Antibody Fv variants against an Xre/MbcA/ParS-like antitoxin

The target was the antitoxin Xre/MbcA/ParS-like toxin-binding domain-containing protein.

Target sequence: MERKTYERFVEDLKRSATAAGKPIIDPKLFARALSMDLQALAADAHVHRVTLSRAQGTEKLQGFLRDALQVLRVATDINGDFRHALFWFRNEPISTFDYLTPEQLVSEGRTQDLVRYLQSLKAGAAG

Starting Fv, with its heavy chain (HC) and light chain (LC) each numbered sequentially: VH: QVQLVQSGAEVKKPGASVKVSCKAFGYTFTNYRIHWVRQAPGQGLEWVGWIDFGSGATNYAQKFQGRVTMTRDTSISTAYMELSRLRSDDTAVYYCARSELLAYFFAIWGQGTMVTVSS VL: DIQMTQSPSSVSASVGDRVTIACRASESKLSILNWYQQRPGKAPQLLIYAADNLESGVPSRFSGSGSGTDFTLTINSLQPEDFATYYCQQWQGRQITFGGGTKLEIK

Backbone model:
Amino acid sequence: MERKTYERFVEDLKRSATAAGKPIIDPKLFARALSMDLQALAADAHVHRVTLSRAQGTEKLQGFLRDALQVLRVATDINGDFRHALFWFRNEPISTFDYLTPEQLVSEGRTQDLVRYLQSLKAGAAG
Amino acid sequence: QVQLVQSGAEVKKPGASVKVSCKAFGYTFTNYRIHWVRQAPGQGLEWVGWIDFGSGATNYAQKFQGRVTMTRDTSISTAYMELSRLRSDDTAVYYCARSELLAYFFAIWGQGTMVTVSS
Amino acid sequence: DIQMTQSPSSVSASVGDRVTIACRASESKLSILNWYQQRPGKAPQLLIYAADNLESGVPSRFSGSGSGTDFTLTINSLQPEDFATYYCQQWQGRQITFGGGTKLEIK
């Protein structure tokens, strides 16, 4: 049920924008969902603020958005609640990553390290 | 189910320290935080801080910085809260509570430990 | 720090009444808002998490609503066992804050 909400959320983001033969993620809808201001999103993605309105399809921006959504999906699968995954993404300092948040880790290009960490939590909880 | 059982009531004099324990029974995963919440007689709930049970990392409310120390012993599934330089207004019931990884609520609470500070 | 203002501080009501308790956050940030019930002499118990999700085993006469800074707990058809104190709790970043509580007294 929570997975269906997450999947619909992602699909709505992709349907709000189009580019040369493939969907793109709308950064303004993404920011709204995460309660981010647009300056913070631009900083996370390492782009200028104007990129969010005038060049939304740039790979640097879209790469960040896709990586963030991948992490949110994995986190939602663990706890079953997309709203908790959103809160965790923005706010949870992770001790094994020097107290960086998931948002900061994705911004720093460490998405796969974070995904492996999340997968280890699932395996370690094998009780 | 997981159950939190706390140490017994304590009576202390001003200036002393108290150490309260919180032992988890049931399945013992290390990916939890143990929170401490206190309640003075007739008063509301006040969050003291948490300890990440796996890593030992702590986060204290500003009011308690410098007076509280939270530790844990993973081999016996027990968390501890030590409060130093006790004052009469530290008289309260001290609860432990558990939050699961990626879950942001306290579903499991200990029974509470009364700490009385009197001269 | 985030401040949580809970109102009213106390309320008297009769069995069968509808009671609404309000909780207001000082800032509108991404947060998780929970509700707890505390019966006399007992530890708090989770009623509602993330504003509107009813915890397992909690009667359906309890409901939560709200977003942003304004949240409510509603008890429909008040029962004698609902005599308790109710607390909202916000989790925002590394900050955890309880409201001041609402004591519900049955007439």

All structures and binding changes here were predicted by a computational model, not measured.

Step 1 was HC R33K + LC K29G, which I read as a large gain for predicted binding. HC K33 kept the arginine's salt bridge with target E92. LC K29 had made no steady contact, and glycine only grazed target S35, but neighboring LC L30 gained a backbone hydrogen bond to target S35 and packing on L86. HC L102 also reached target A75, while HC F29 lost target A125. Glycine may have let the loop settle closer, though neither edit was tested alone. This variant became the parent.

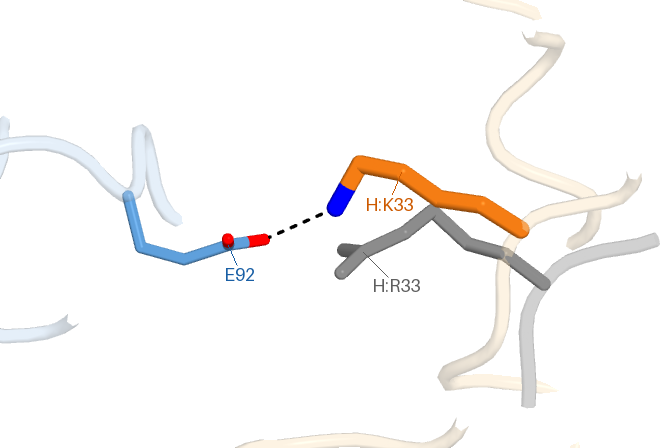
HC R33K beside target E92, with the old side chain gray, the new one orange and the target's residues blue. Here and below, any dashes link polar atoms that lie close in one sampled model; a bond that most other predictions lack is treated as absent in the text.

In step 2, owing to HC Y104R, the modelled complex weakened. Tyrosine had packed against target H84, F87 and W88 and hydrogen-bonded to E92. Arginine formed a salt bridge with target E92 in a different pose, without that packing. The charge pair apparently could not replace a ring against this aromatic patch, and the parent stayed.

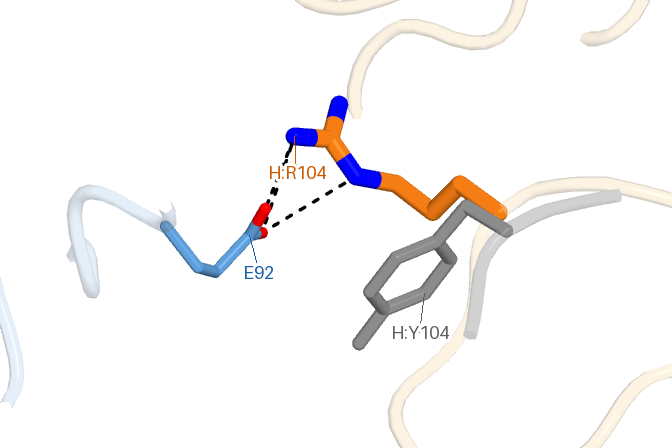
HC Y104R near target E92, with the old binder laid onto the new pose.

Step 3 set HC S99N against the parent, and the predicted advantage went to the parent by a wide margin. Neither residue touched the target steadily, so the contacts did not explain the loss. The small serine may have helped shape CDR-H3.

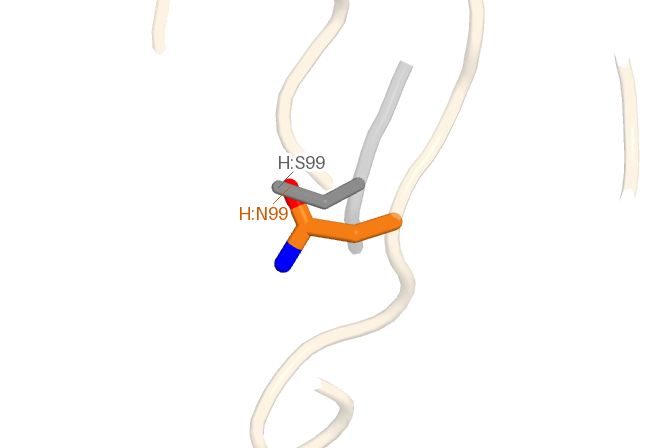
HC S99N, with no target residue close enough to be drawn.

Judged against the parent, step 4's HC L102F + LC N53E variant had a far looser predicted hold. HC L102 had nestled against target A75, I78 and W88, with backbone hydrogen bonds to N79 and H84, while LC N53 had only brushed target E2 and R83. The variant could not be placed reliably. Phenylalanine may have been too bulky, but the two edits' effects could not be separated.

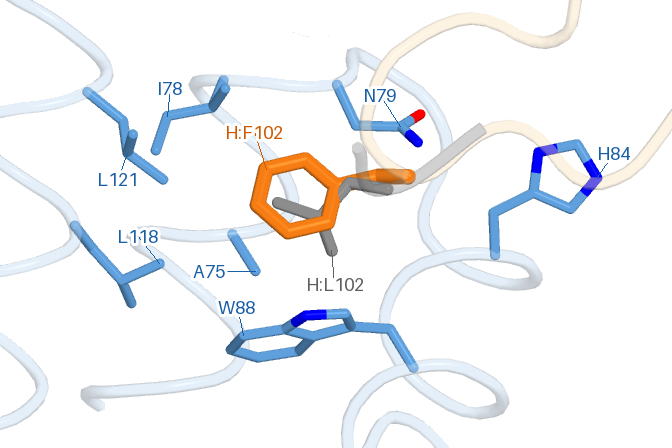
HC L102F among target A75, I78, N79, H84 and W88.

Step 5, LC W91F, was to my eye a large loss for computed binding. The CDR-L3 tryptophan had rested on target F87, and phenylalanine gave no dependable pose. This suggested that the broader indole supplied something a smaller aromatic ring could not.

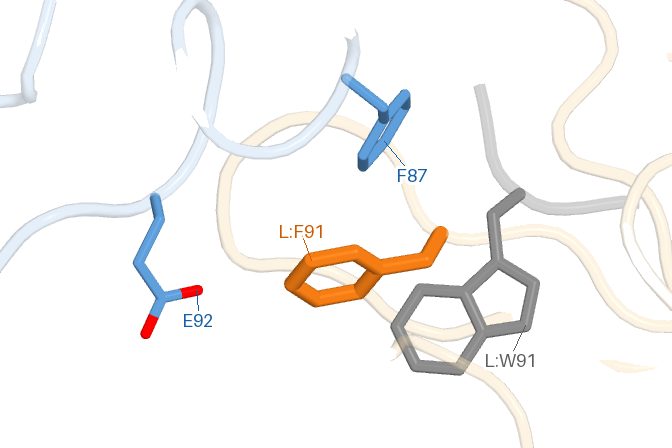
LC W91F with target F87 and E92.

With LC L30K + LC A50I in step 6, the predicted complex weakened sharply. LC L30 had packed against target L34, L86, F87 and R90 and made a backbone hydrogen bond to S35, while the LC A50 backbone had bonded to target R83. No trustworthy pose emerged. Charge on a largely nonpolar patch, added bulk near target R83, or both could have been responsible.

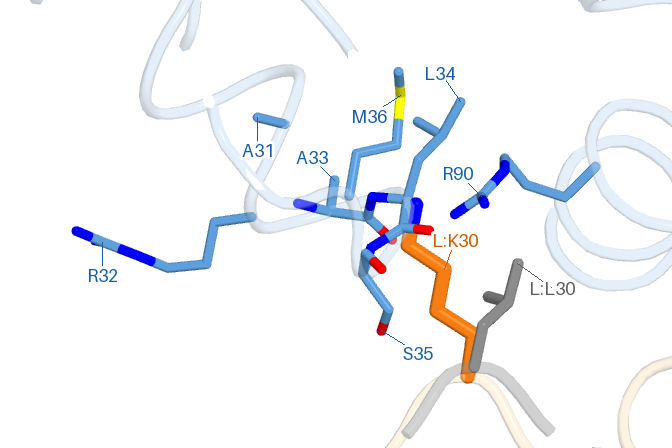
LC L30K near target L34, S35 and R90, with the variant laid onto the parent's pose.

Step 7 compared LC A50Y with the parent, and computed binding strongly favored the parent. Alanine's backbone had hydrogen-bonded to target R83, whereas the tyrosine variant's placement was uncertain. So close a backbone approach probably left little room for a large side chain, which would also fit the isoleucine in step 6.

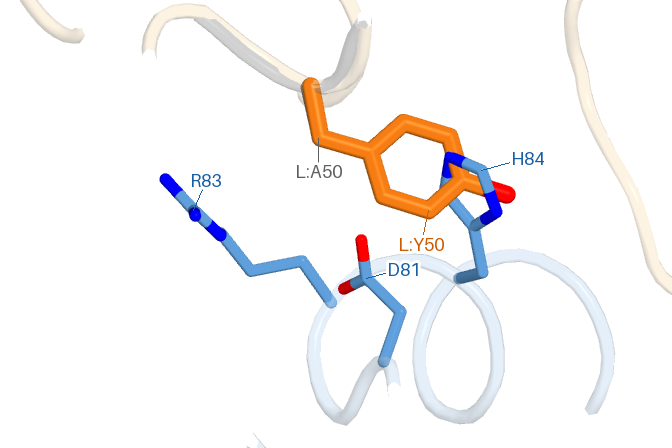
LC A50Y near target D81, R83 and H84, with the variant laid onto the parent's pose.

Relative to the parent, the HC A103K variant of step 8 had a firmer predicted hold. This CDR-H3 alanine had scarcely reached target N79 and H84, while lysine packed against N79. No salt bridge appeared, so the benefit plausibly came from the longer side chain's reach. The edit was carried forward.

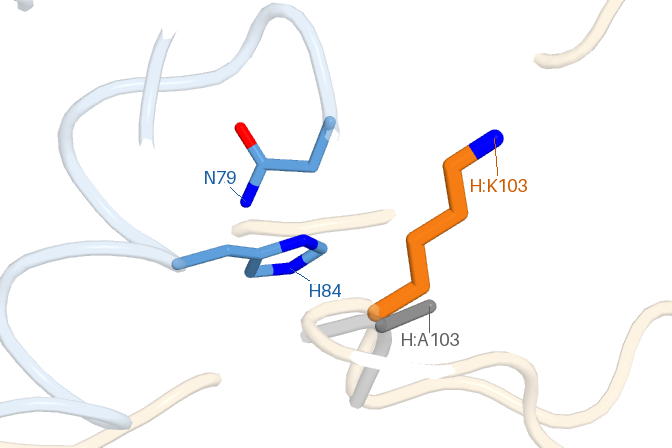
HC A103K beside target N79 and H84.

Step 9 made the framework edit LC Y49F, which I counted as a loss for predicted binding. Both rings lay against target H84, so the contacts offered no explanation for the apparent value of the hydroxyl. Tyrosine was kept.

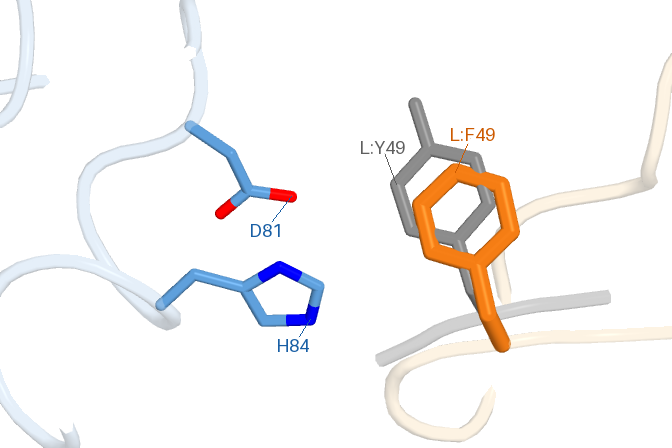
LC Y49F with target D81 and H84.

As a result of HC L102P in step 10, the modelled complex became much weaker. Proline kept the backbone hydrogen bond to target N79 and the contact with W88, but gave up leucine's packing on I78 and N79. HC L101 also traded target L121 for E92. The short, constrained ring probably covered less of the surface and shifted the loop.

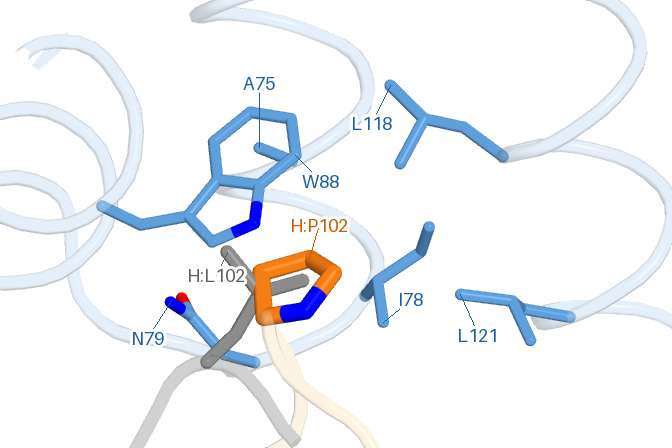
HC L102P among target I78, N79, W88 and L121.

Step 11 put LC N53S up against the parent, with the predicted advantage going to the variant. In the parent, this CDR-L2 asparagine had only skimmed target D81, whereas serine hydrogen-bonded to target R83. Asparagine had made such a bond in the starting design, so the shorter serine may simply have formed it more readily in this setting. The variant became the parent.

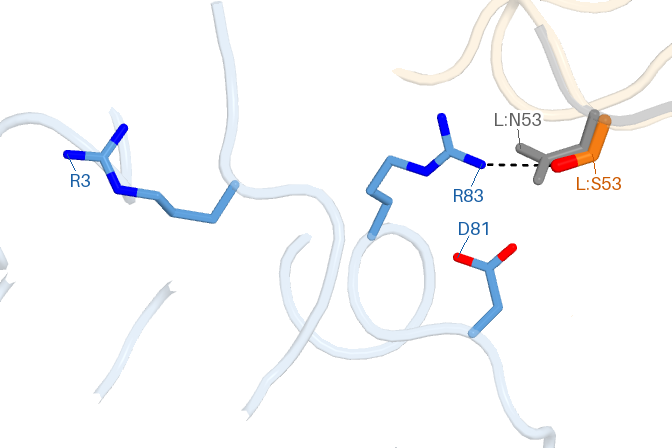
LC N53S near target R3, D81 and R83.

Judged against that parent, step 12's LC L30K variant had a looser computed hold. Leucine had packed on target L86, F87 and R90, with a backbone hydrogen bond to S35. Lysine merely leaned on target S35 and brought its positive charge near R90, while LC I32 lost target R83. Lost packing and repulsion were the likely costs. The steeper fall in step 6 hinted that LC A50I had done harm too, although the parents differed.

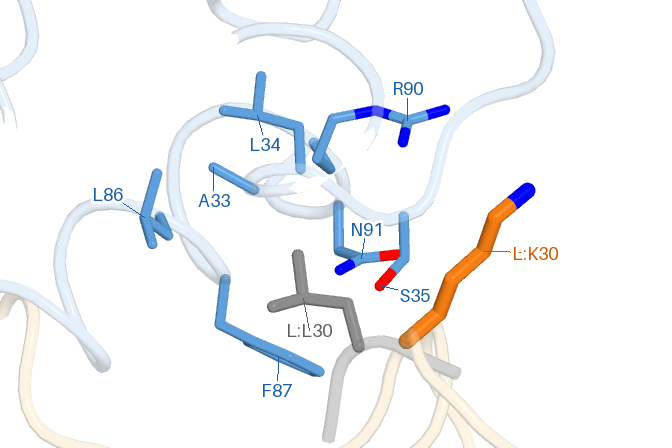
LC L30K with target S35, L86, F87 and R90.

As I saw it, step 13's HC Y104F was a loss for modelled binding. The ring still met target H84, F87 and W88, but the hydrogen bond to E92 went with the hydroxyl, and LC I32 lost target R83. Together with step 2, this implied that both the ring and its polar tip mattered.

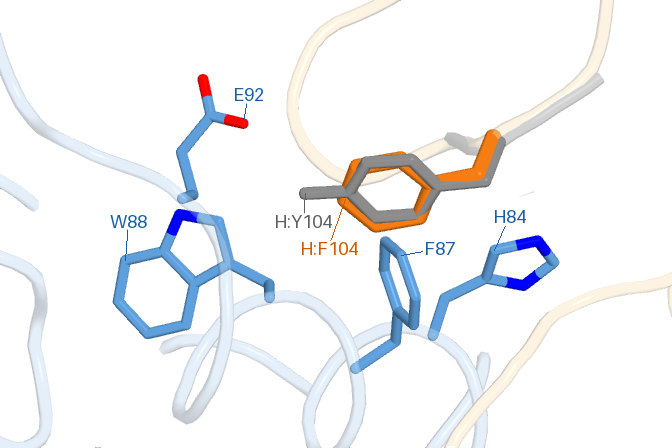
HC Y104F against target H84, F87, W88 and E92.

Step 14 introduced HC Y104W + LC L30Q, and the predicted complex weakened greatly. Tryptophan kept the aromatic packing and bonded to the backbone of target H84, but rested on E92 without a hydrogen bond. Glutamine still met target F87 and R90, exchanging the S35 bond and L86 packing for hydrogen bonds to N91 and the L86 backbone. HC L101 gained target I78, and LC I32 lost target R83. The new bonds seemingly did not repay those losses, and neither edit could be blamed alone.

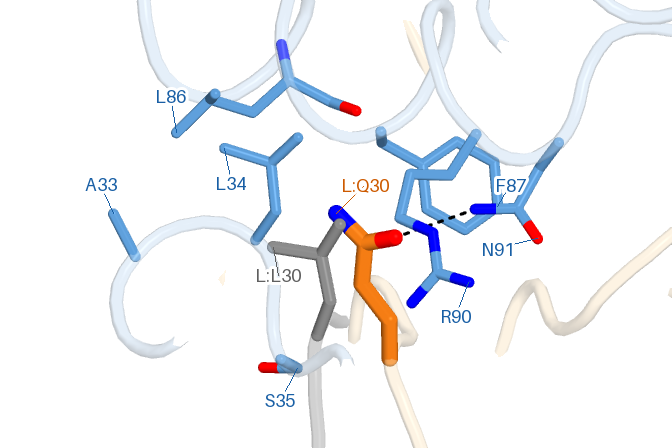
LC L30Q near target S35, L86, F87, R90 and N91.

In step 15, HC L102N + LC G93H versus the parent came out heavily in the parent's favor for predicted binding. Asparagine retained the contacts with target N79 and W88 and added a hydrogen bond to W88, but lost A75 and I78. LC H93, like glycine, hardly touched target F87 and N91. A polar amide in a nonpolar site was a plausible cause, though replacing glycine might also have strained CDR-L3.

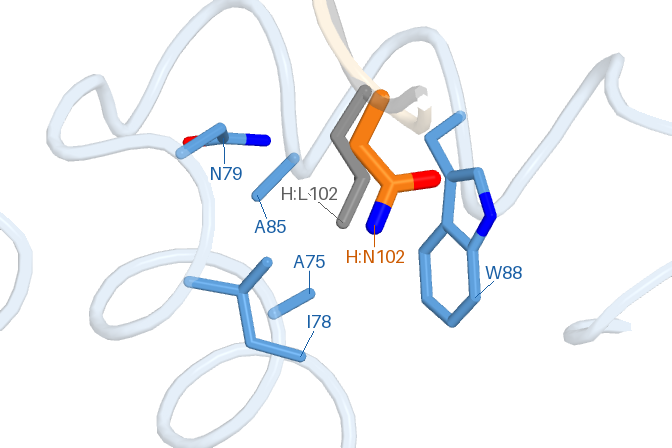
HC L102N among target A75, I78, N79 and W88.

Compared with the parent, step 16's HC S55I + HC L102I variant was expected to hold more loosely. HC S55 had lightly touched target S95 and Y99, and isoleucine there packed on S95 and T96. HC I102 kept leucine's contacts except target I78, which HC L101 picked up, and LC I32 lost target R83. Branching nearer the backbone may have suited HC 102 less well, but that edit was not isolated.

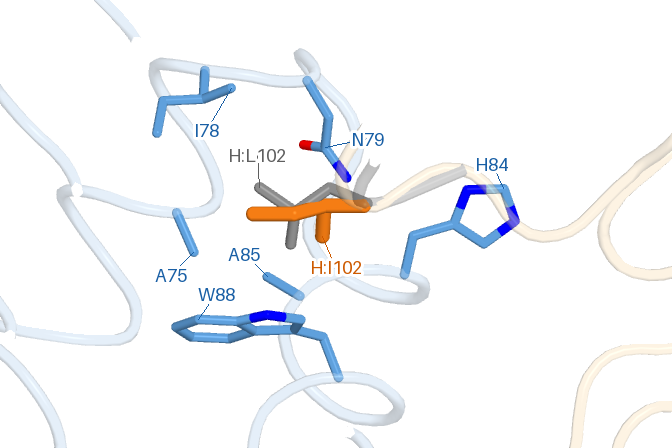
HC L102I with target A75, I78, N79 and W88.

Step 17 was HC Y104K, in my reading a large loss for predicted binding. Tyrosine had linked target H84, F87 and W88 with E92, while lysine yielded no reliable pose. As with arginine, a flexible positive side chain seemed a poor substitute for the ring.

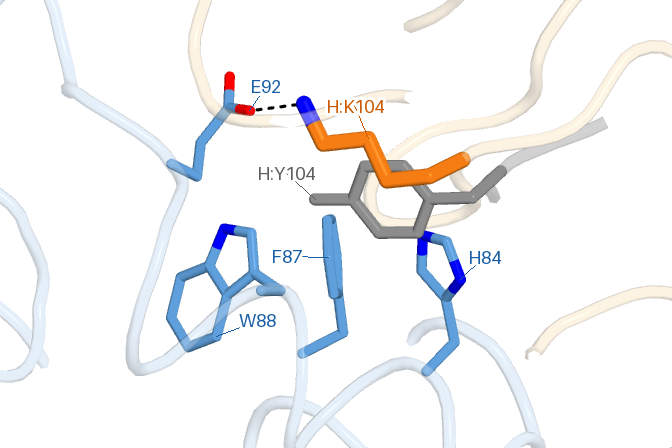
HC Y104K near target H84, F87, W88 and E92.

The best design was the parent from step 11, carrying HC R33K + HC A103K + LC K29G + LC N53S. It was predicted to bind far better than the start, with a confidently modelled interface.

Final sequence: VH: QVQLVQSGAEVKKPGASVKVSCKAFGYTFTNYKIHWVRQAPGQGLEWVGWIDFGSGATNYAQKFQGRVTMTRDTSISTAYMELSRLRSDDTAVYYCARSELLKYFFAIWGQGTMVTVSS VL: DIQMTQSPSSVSASVGDRVTIACRASESGLSILNWYQQRPGKAPQLLIYAADSLESGVPSRFSGSGSGTDFTLTINSLQPEDFATYYCQQWQGRQITFGGGTKLEIK

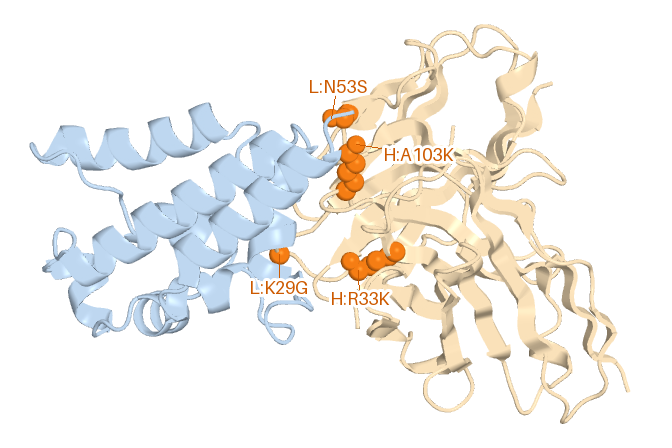
The whole final complex, with the target pale blue, the binder pale orange and the side chains that differ from the start as orange spheres.

Overall, the predictions favored hydrophobic and aromatic cover for the target helix bearing H84, F87 and W88. They preferred tyrosine at HC 104, for both its ring and its bond to target E92, and tryptophan at LC 91 against target F87. Leucine fared best at HC 102, against target A75, I78 and W88, and at LC 30, against target L86, F87 and R90. Around that core, they favored lysine at HC 103 reaching target N79, tyrosine at LC 49, and a small alanine at LC 50 and serine at LC 53 beside target R83, which also formed a salt bridge with LC D52. HC K33, opposite target E92, and LC G29 were supported only as a pair.

The predictions argued against positive charge at HC 104 or LC 30, proline at HC 102, bulk at LC 50, asparagine at HC 99, a smaller ring at LC 91, and removing the hydroxyl from HC Y104 or LC Y49. Variants that gained a hydrogen bond or salt bridge while giving up core packing were consistently predicted to bind less well.